The target is the cellobiose-specific IIA component of a Bacillota PTS system: MNNEMTTVAMQMILHAGDARTYIVEALQNIKIFNFEVAKEKIAQAEKELIEAHQTQTKVLQEEANGMKHELYVLFIHAQDTLMTIKSEYELARQLIEIFESIDERLKKVGV

The starting binder is an antibody Fv: VH: QVQLVQSGAEVKKPGASVKVSCKASGYTFTDHYIHWVRQAPGQGLEWMGYINPLDGDTKYAQNFQDRVTMTRDTSISTAYMELSRLRSDDTAVYYCARALRVGSPNSPFAYWGQGTTVTVSS VL: DIVMSQSPSSLSASVGDRVTITCKSSQSLVDDEEQFNLLAWYQQKPGKSPKLLIYWALIRASGVPDRFSGSGSGTDFTLTISSLQPEDFATYYCQQSLRLSTFGQGTKLEIK

This is the structural model for those sequences.
Amino acid sequence: MNNEMTTVAMQMILHAGDARTYIVEALQNIKIFNFEVAKEKIAQAEKELIEAHQTQTKVLQEEANGMKHELYVLFIHAQDTLMTIKSEYELARQLIEIFESIDERLKKVGV
Amino acid sequence: QVQLVQSGAEVKKPGASVKVSCKASGYTFTDHYIHWVRQAPGQGLEWMGYINPLDGDTKYAQNFQDRVTMTRDTSISTAYMELSRLRSDDTAVYYCARALRVGSPNSPFAYWGQGTTVTVSS
Amino acid sequence: DIVMSQSPSSLSASVGDRVTITCKSSQSLVDDEEQFNLLAWYQQKPGKSPKLLIYWALIRASGVPDRFSGSGSGTDFTLTISSLQPEDFATYYCQQSLRLSTFGQGTKLEIK
Repeated sequence: MNNEMTTVAMQMILHAGDARTYIVEALQNIKIFNFEVAKEKIAQAEKELIEAHQTQTKVLQEEANGMKHELYVLFIHAQDTLMTIKSEYELARQLIEIFESIDERLKKVGV
Repeated sequence: QVQLVQSGAEVKKPGASVKVSCKASGYTFTDHYIHWVRQAPGQGLEWMGYINPLDGDTKYAQNFQDRVTMTRDTSISTAYMELSRLRSDDTAVYYCARALRVGSPNSPFAYWGQGTTVTVSS
Repeated sequence: DIVMSQSPSSLSASVGDRVTITCKSSQSLVDDEEQFNLLAWYQQKPGKSPKLLIYWALIRASGVPDRFSGSGSGTDFTLTISSLQPEDFATYYCQQSLRLSTFGQGTKLEIK
């Protein structure tokens, strides 16, 4: 019970961490106007966030079934990590679209 | 279906160099660090260094710093470890291993190559 | 450099026994960012590549039987096999990955 719950929470953090690495890589590609690679990295980040969310759902169901107090601290950290990275994902996705639009306008005027 | 397949056994003389290959499949090669670990006969595991296949960045264990070179070819998803100025005590099995996390060297080695036996005999 | 010390160097045990192997590090292995202990355990059988058993001190890797468990934090870590099976006779290594990487010297587990 506790070992399985700990494993699920840490796997949630693993997937969220991988998603954040992909987001950082996407932003780095925006800096060099490589929007196709940036979009690929954001898609990889989205895949990892889906995995983290599925793991989060498992933890929430087991919490409703009498999870112990010590596991709440770990799951609070996992949830904070996931929510922070979901926010970064949404912002990065918007930044890709904003800068791609700006780049297209710059191409029209010859720069 | 992550798989790391290494090149075959090598027999070398002291003073020579050896280059071991590690071909990766089943994942995006540039996403995960590749580590190299060796094991002398009857001895424990000895970490040699890592390479980030994305940009080619490397770190080596201090006792290999001046003799080891780790490289990669992203077009064929292959990492390489070259050890120069071989000595008889470099006789070992050499493993490549993939880090678990994306873009991080500081994680466990979830996948290992089959090992490459290198024998250095005078 | 972080030094990893395993104990014992070897032991003999019978099928069904409970076995514990300890690993001590010269420095705390707690990662500042995520607060995990960057400690892993590997199993290696003769002529085979190492196999990851436990990572972050506590987590069983995929496909690893329930009888394997990890515990400890900071500098002191334990691998426990709750009921030894014939296929568990192997050499076990701990590994830190906080600063580059260092393996313990190994613990050889033999059939009695």

Numbering is sequential along each chain, and binder residues are marked heavy or light. All structures here are predicted, and every verdict on binding is computed from them rather than measured.

The site is a helical surface with two chemical characters. Target M10, I13 and L14 form a hydrophobic patch, covered by light E34, F36, W56 and I59 and heavy L100 and R101. Target D18, T21, Y22, E25, K41 and Q44 make a more polar region, met by heavy V102 and D31.

## Trial 1: light W56Q

Here light W56Q is examined. Predicted binding to the target is greatly diminished by it. The tryptophan, in CDR-L2, lies against target M10 and L14, whereas the glutamine variant cannot be placed reliably. The starting interface may depend on that hydrophobic cover.

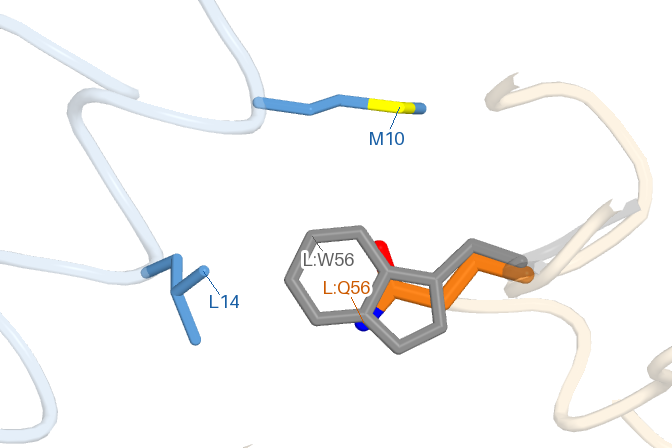
Light W56Q is laid onto the earlier pose near target M10 and L14, with the old side chain gray, the new one orange and target residues blue. The close-ups each come from a single predicted structure, whose polar contacts are dashed; only those that persist from model to model count as bonds in the text.

## Trial 2: light F36W + W56S

Summary for light F36W + W56S: a large predicted setback. Light F36 rests on target M10 and I13, sharing M10 with light W56. Enlarging one ring and removing the other leaves no dependable pose, and either edit could be responsible.

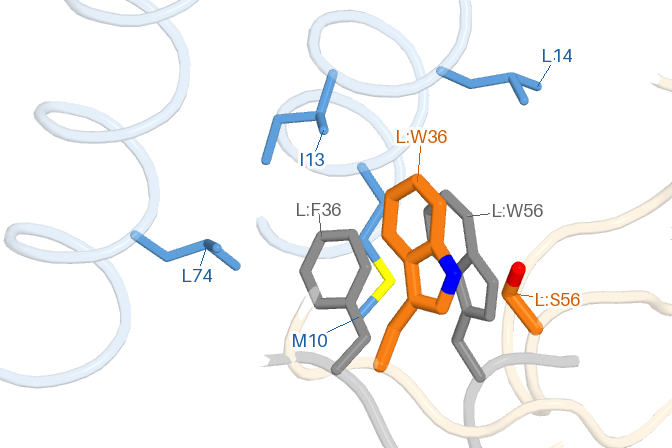
Light F36W + W56S is shown with target M10, I13, L14 and L74.

## Trial 3: heavy L54K + V102L

Heavy L54K + V102L is expected to weaken the complex severely. Heavy L54 only grazes target E25, while heavy V102, in CDR-H3, sits against target D18, T21 and Y22 and makes a backbone hydrogen bond to D18. Leucine may fit that spot poorly, but the variant's pose is too uncertain to tell.

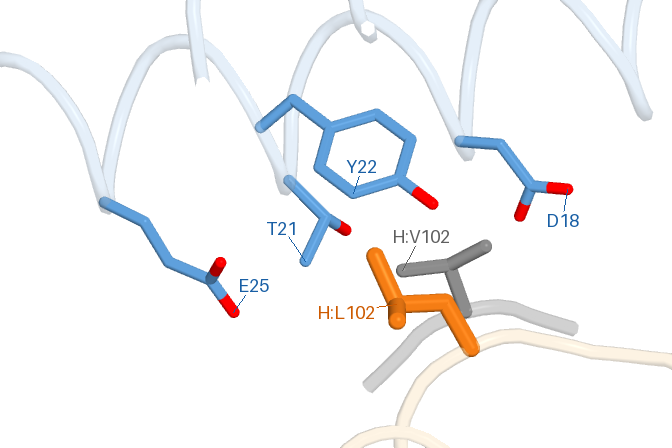
Heavy V102L is shown with target D18, T21, Y22 and E25.

## Trial 4: heavy R101K

A note on heavy R101K: it leaves predicted affinity about as is. Both side chains touch target L14, plausibly through their long aliphatic stems. Light E34 gains a hydrogen bond to target H77 without evident benefit, and the start remains the current lead.

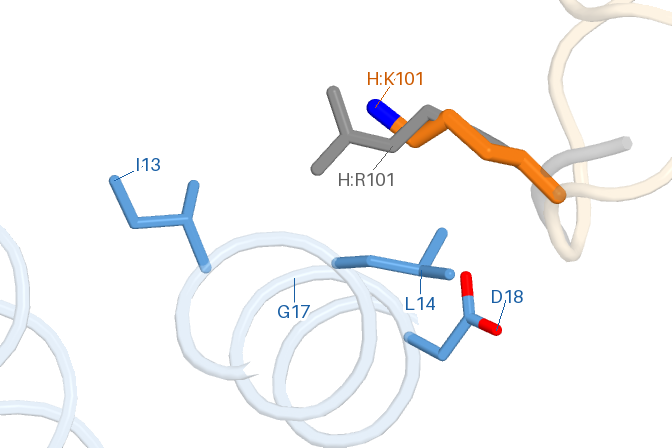
Heavy R101K is shown with target I13, L14, G17 and D18.

## Trial 5: light E34Y

What light E34Y does to predicted binding, relative to the current lead, is improve it. This CDR-L1 position contacts target I13 before and after, and an aromatic ring probably suits that nonpolar neighbor better than a carboxylate does. Heavy R101 also gains a salt bridge with target D18. The edit is carried forward.

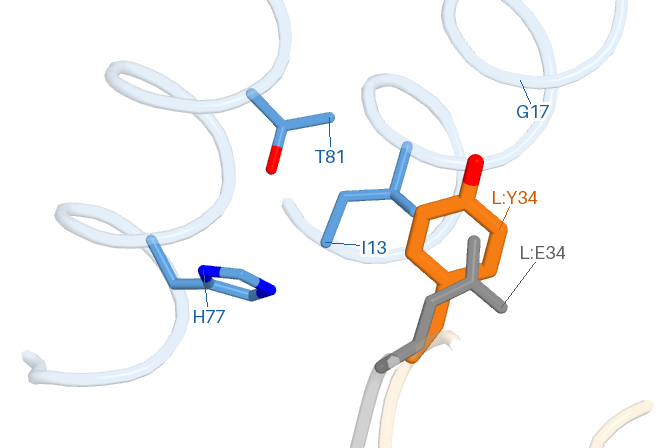
Light E34Y is shown with target I13, G17, H77 and T81.

## Trial 6: heavy L54K + light W56I

Here heavy L54K + light W56I is examined. Modelled binding is enhanced by the pair. In CDR-H2, lysine forms a salt bridge with target E25, where leucine has no stable contact. Light I56 keeps target M10 but releases L14, which light F36 and Y55 now reach, and heavy R101 settles against target D18. Charge pairing and repacking may both contribute, and both edits join the current lead.

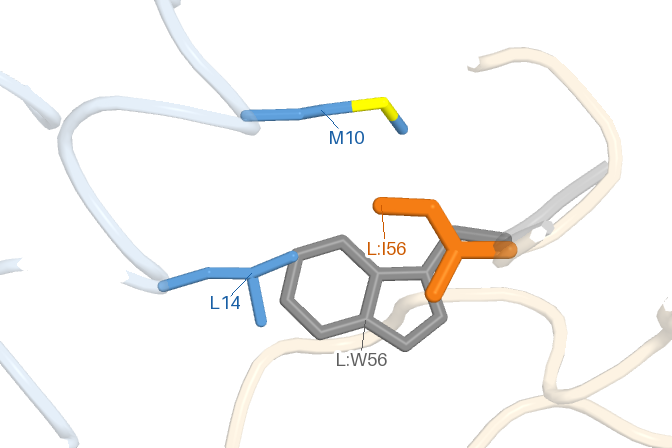
Light W56I is shown with target M10 and L14.

## Trial 7: heavy D31S + light I59D

Summary for heavy D31S + light I59D: a major computed setback. Heavy D31, in CDR-H1, hydrogen-bonds to target Y22 and Q44 and pairs with K41, despite the like-charged E25 nearby. Light I59 lies along target T7, M10 and Q11. The variant has no trustworthy pose. Serine cannot keep the salt bridge, and aspartate would put a charge against methionine, so both edits are suspects.

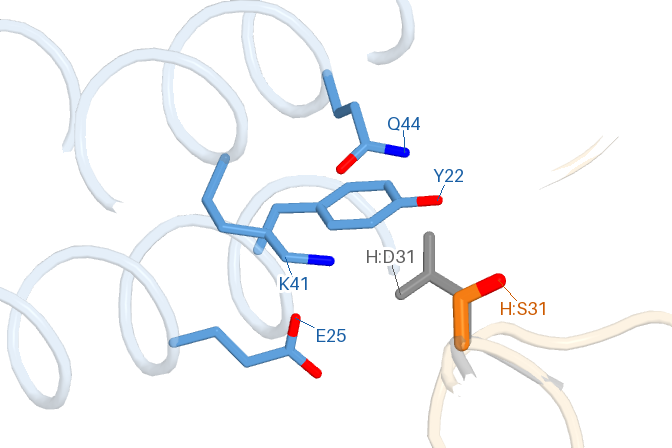
Heavy D31S is laid onto the earlier pose near target Y22, E25, K41 and Q44.

## Trial 8: heavy V102L + light I59L

Heavy V102L + light I59L is expected to weaken the complex greatly. Heavy L102 keeps valine's neighbors but loses the backbone hydrogen bond to target D18, and light L59 no longer reaches target Q11. Heavy D31 also lets go of target Y22, and heavy T28 loses its hydrogen bond to target Q44. Even conservative changes in shape can apparently disturb another loop.

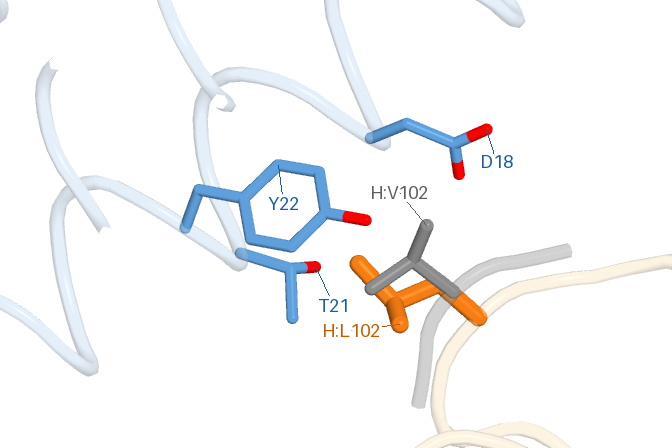
Heavy V102L is shown with target D18, T21 and Y22.

## Trial 9: heavy R101Y + light I56D

A note on heavy R101Y + light I56D: the pair sharply weakens predicted affinity. The arginine's salt bridge with target D18 and the isoleucine's contact with target M10 disappear, and the antibody sits differently. Heavy Y101 now meets target T57, L60 and Q61, while light D56 hydrogen-bonds to target H53. These contacts seem a poor exchange for the original ones.

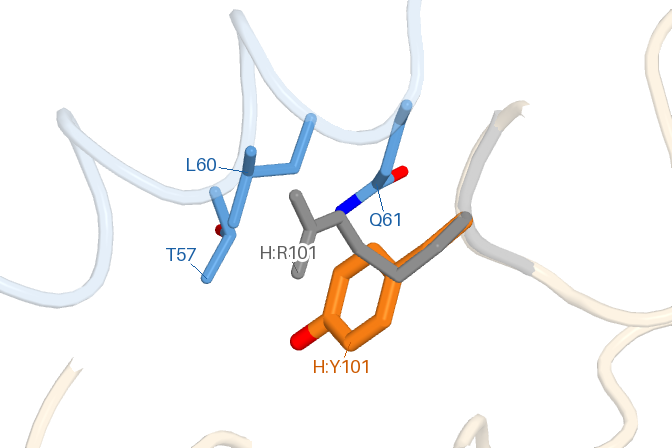
Heavy R101Y is shown near target T57, L60 and Q61, with the earlier binder laid onto the variant's pose.

## Trial 10: light L29I + I56Q

What light L29I + I56Q does to modelled binding, relative to the current lead, is improve it. Light position 29 has no lasting target contact in either form. Light Q56 merely brushes target M10 and L14, where isoleucine rests on M10, and light Y55 loses target L14. The contacts do not explain the gain. Both edits are kept, so the glutamine that fares badly in trial 1 is acceptable in these altered surroundings.

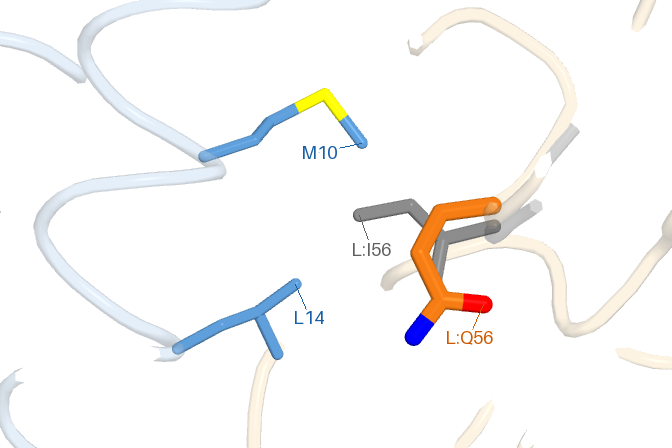
Light I56Q is shown with target M10 and L14.

## Trial 11: heavy V102I

Here heavy V102I is examined. Predicted binding is diminished by it. Isoleucine still touches target D18, T21 and Y22, but the backbone hydrogen bond to D18 is lost, as in trial 8. One extra carbon may be enough to push the loop out of bonding position.

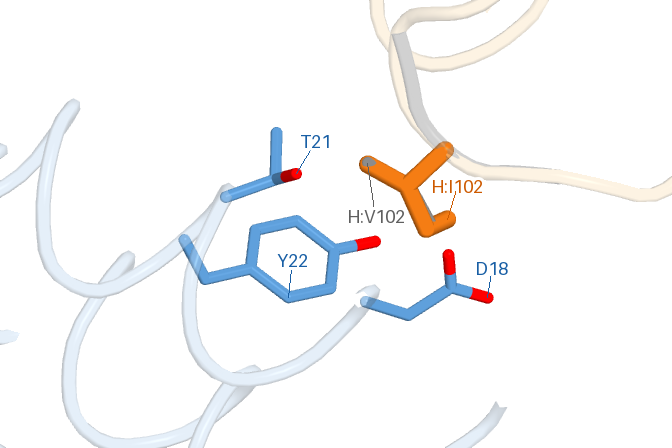
Heavy V102I is shown with target D18, T21 and Y22.

## Trial 12: light F36L

Summary for light F36L: a large predicted setback. Phenylalanine spans target M10, I13 and L14, while leucine misses L14. Packing is also lost between heavy R101 and target D18, and between light I59 and target Q11. Light Y34 gains target H77 and T81, and light Y55 regains target L14, yet these apparently cannot replace the broad ring.

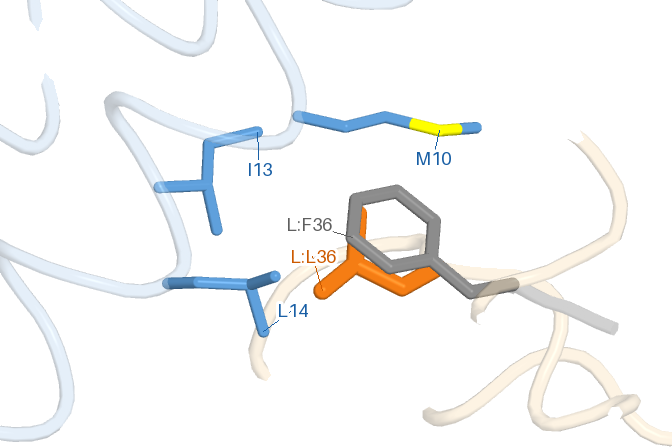
Light F36L is shown with target M10, I13 and L14.

## Trial 13: heavy V102P + light L58S

Heavy V102P + light L58S is expected to weaken the complex drastically. No convincing pose emerges. Proline constrains the backbone and lacks an amide hydrogen, which could disrupt the bond to target D18, while serine removes a leucine that leans on target M10. Their effects cannot be separated.

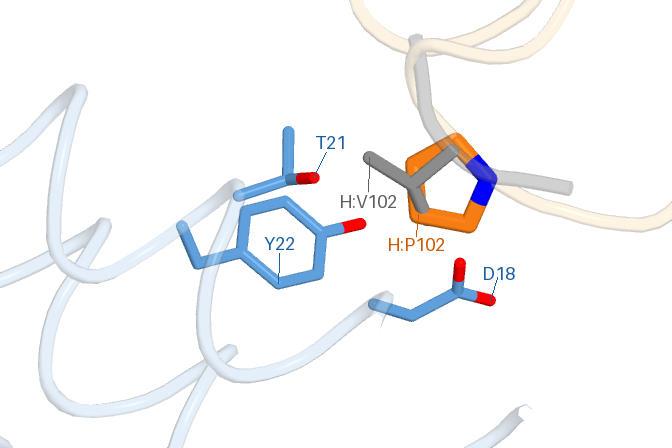
Heavy V102P is laid onto the earlier pose near target D18, T21 and Y22.

## Trial 14: heavy D55N + light Q56W

A note on heavy D55N + light Q56W: the pair weakens computed affinity. Heavy position 55 makes no consistent contact either way. Tryptophan again covers target M10 and L14, and heavy L100 regains L14, but light F36 trades target L14 for L74 and heavy R101 loses its packing against target D18. The large ring may now compete with its neighbors, though the lost heavy-chain charge could also matter.

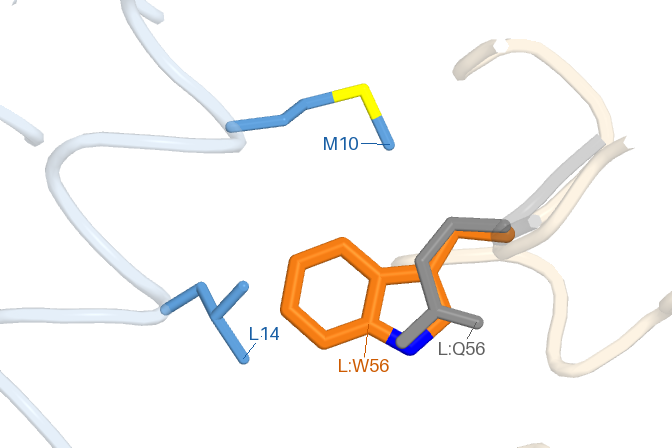
Light Q56W is shown with target M10 and L14.

## Trial 15: heavy V102F

What heavy V102F does to predicted binding, relative to the current lead, is reduce it severely. The variant cannot be positioned with confidence. The ring is probably too bulky for valine's place against target D18, T21 and Y22.

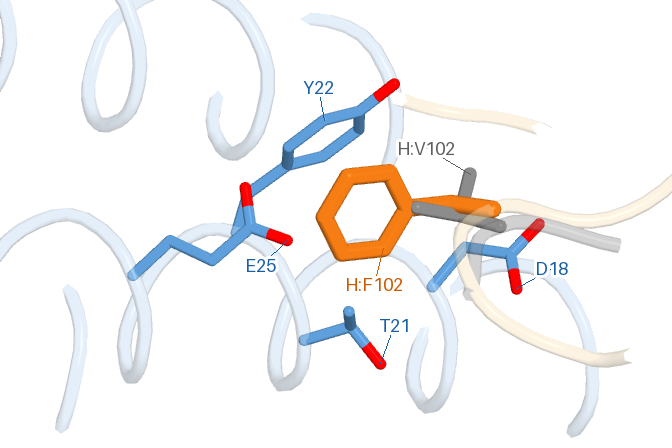
Heavy V102F is laid onto the earlier pose near target D18, T21, Y22 and E25.

## What the predictions favor

The best design comes from trial 10 and differs from the start by heavy L54K and light L29I + E34Y + W56Q. Its predicted binding is far better than the start's, and its modelled interface is moderately confident.

Its sequence is: VH: QVQLVQSGAEVKKPGASVKVSCKASGYTFTDHYIHWVRQAPGQGLEWMGYINPKDGDTKYAQNFQDRVTMTRDTSISTAYMELSRLRSDDTAVYYCARALRVGSPNSPFAYWGQGTTVTVSS VL: DIVMSQSPSSLSASVGDRVTITCKSSQSIVDDEYQFNLLAWYQQKPGKSPKLLIYQALIRASGVPDRFSGSGSGTDFTLTISSLQPEDFATYYCQQSLRLSTFGQGTKLEIK

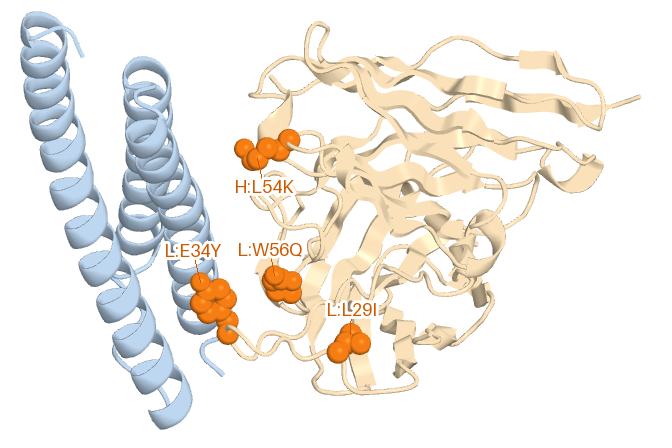
The whole complex shows the target in pale blue, the binder in pale orange and side chains that differ from the start as orange spheres.

Over the hydrophobic patch, the predictions favor aromatic side chains: phenylalanine at light 36 and tyrosine at light 34. Nonpolar light L58 and I59 add cover on target M10, though each is tested only in a pair. Light 56 depends on context, with tryptophan preferred at the start and glutamine acceptable later, perhaps because other contacts have grown.

On the polar side, they favor complementary charges: heavy D31 against target K41, heavy K54 against target E25 and heavy R101 against target D18, although no trial isolates the value of these bridges. Heavy 102 is best left as a compact valine with its backbone hydrogen bond intact. The predictions argue against larger residues or proline there, against shrinking light F36 and, more tentatively, against aspartate facing target M10.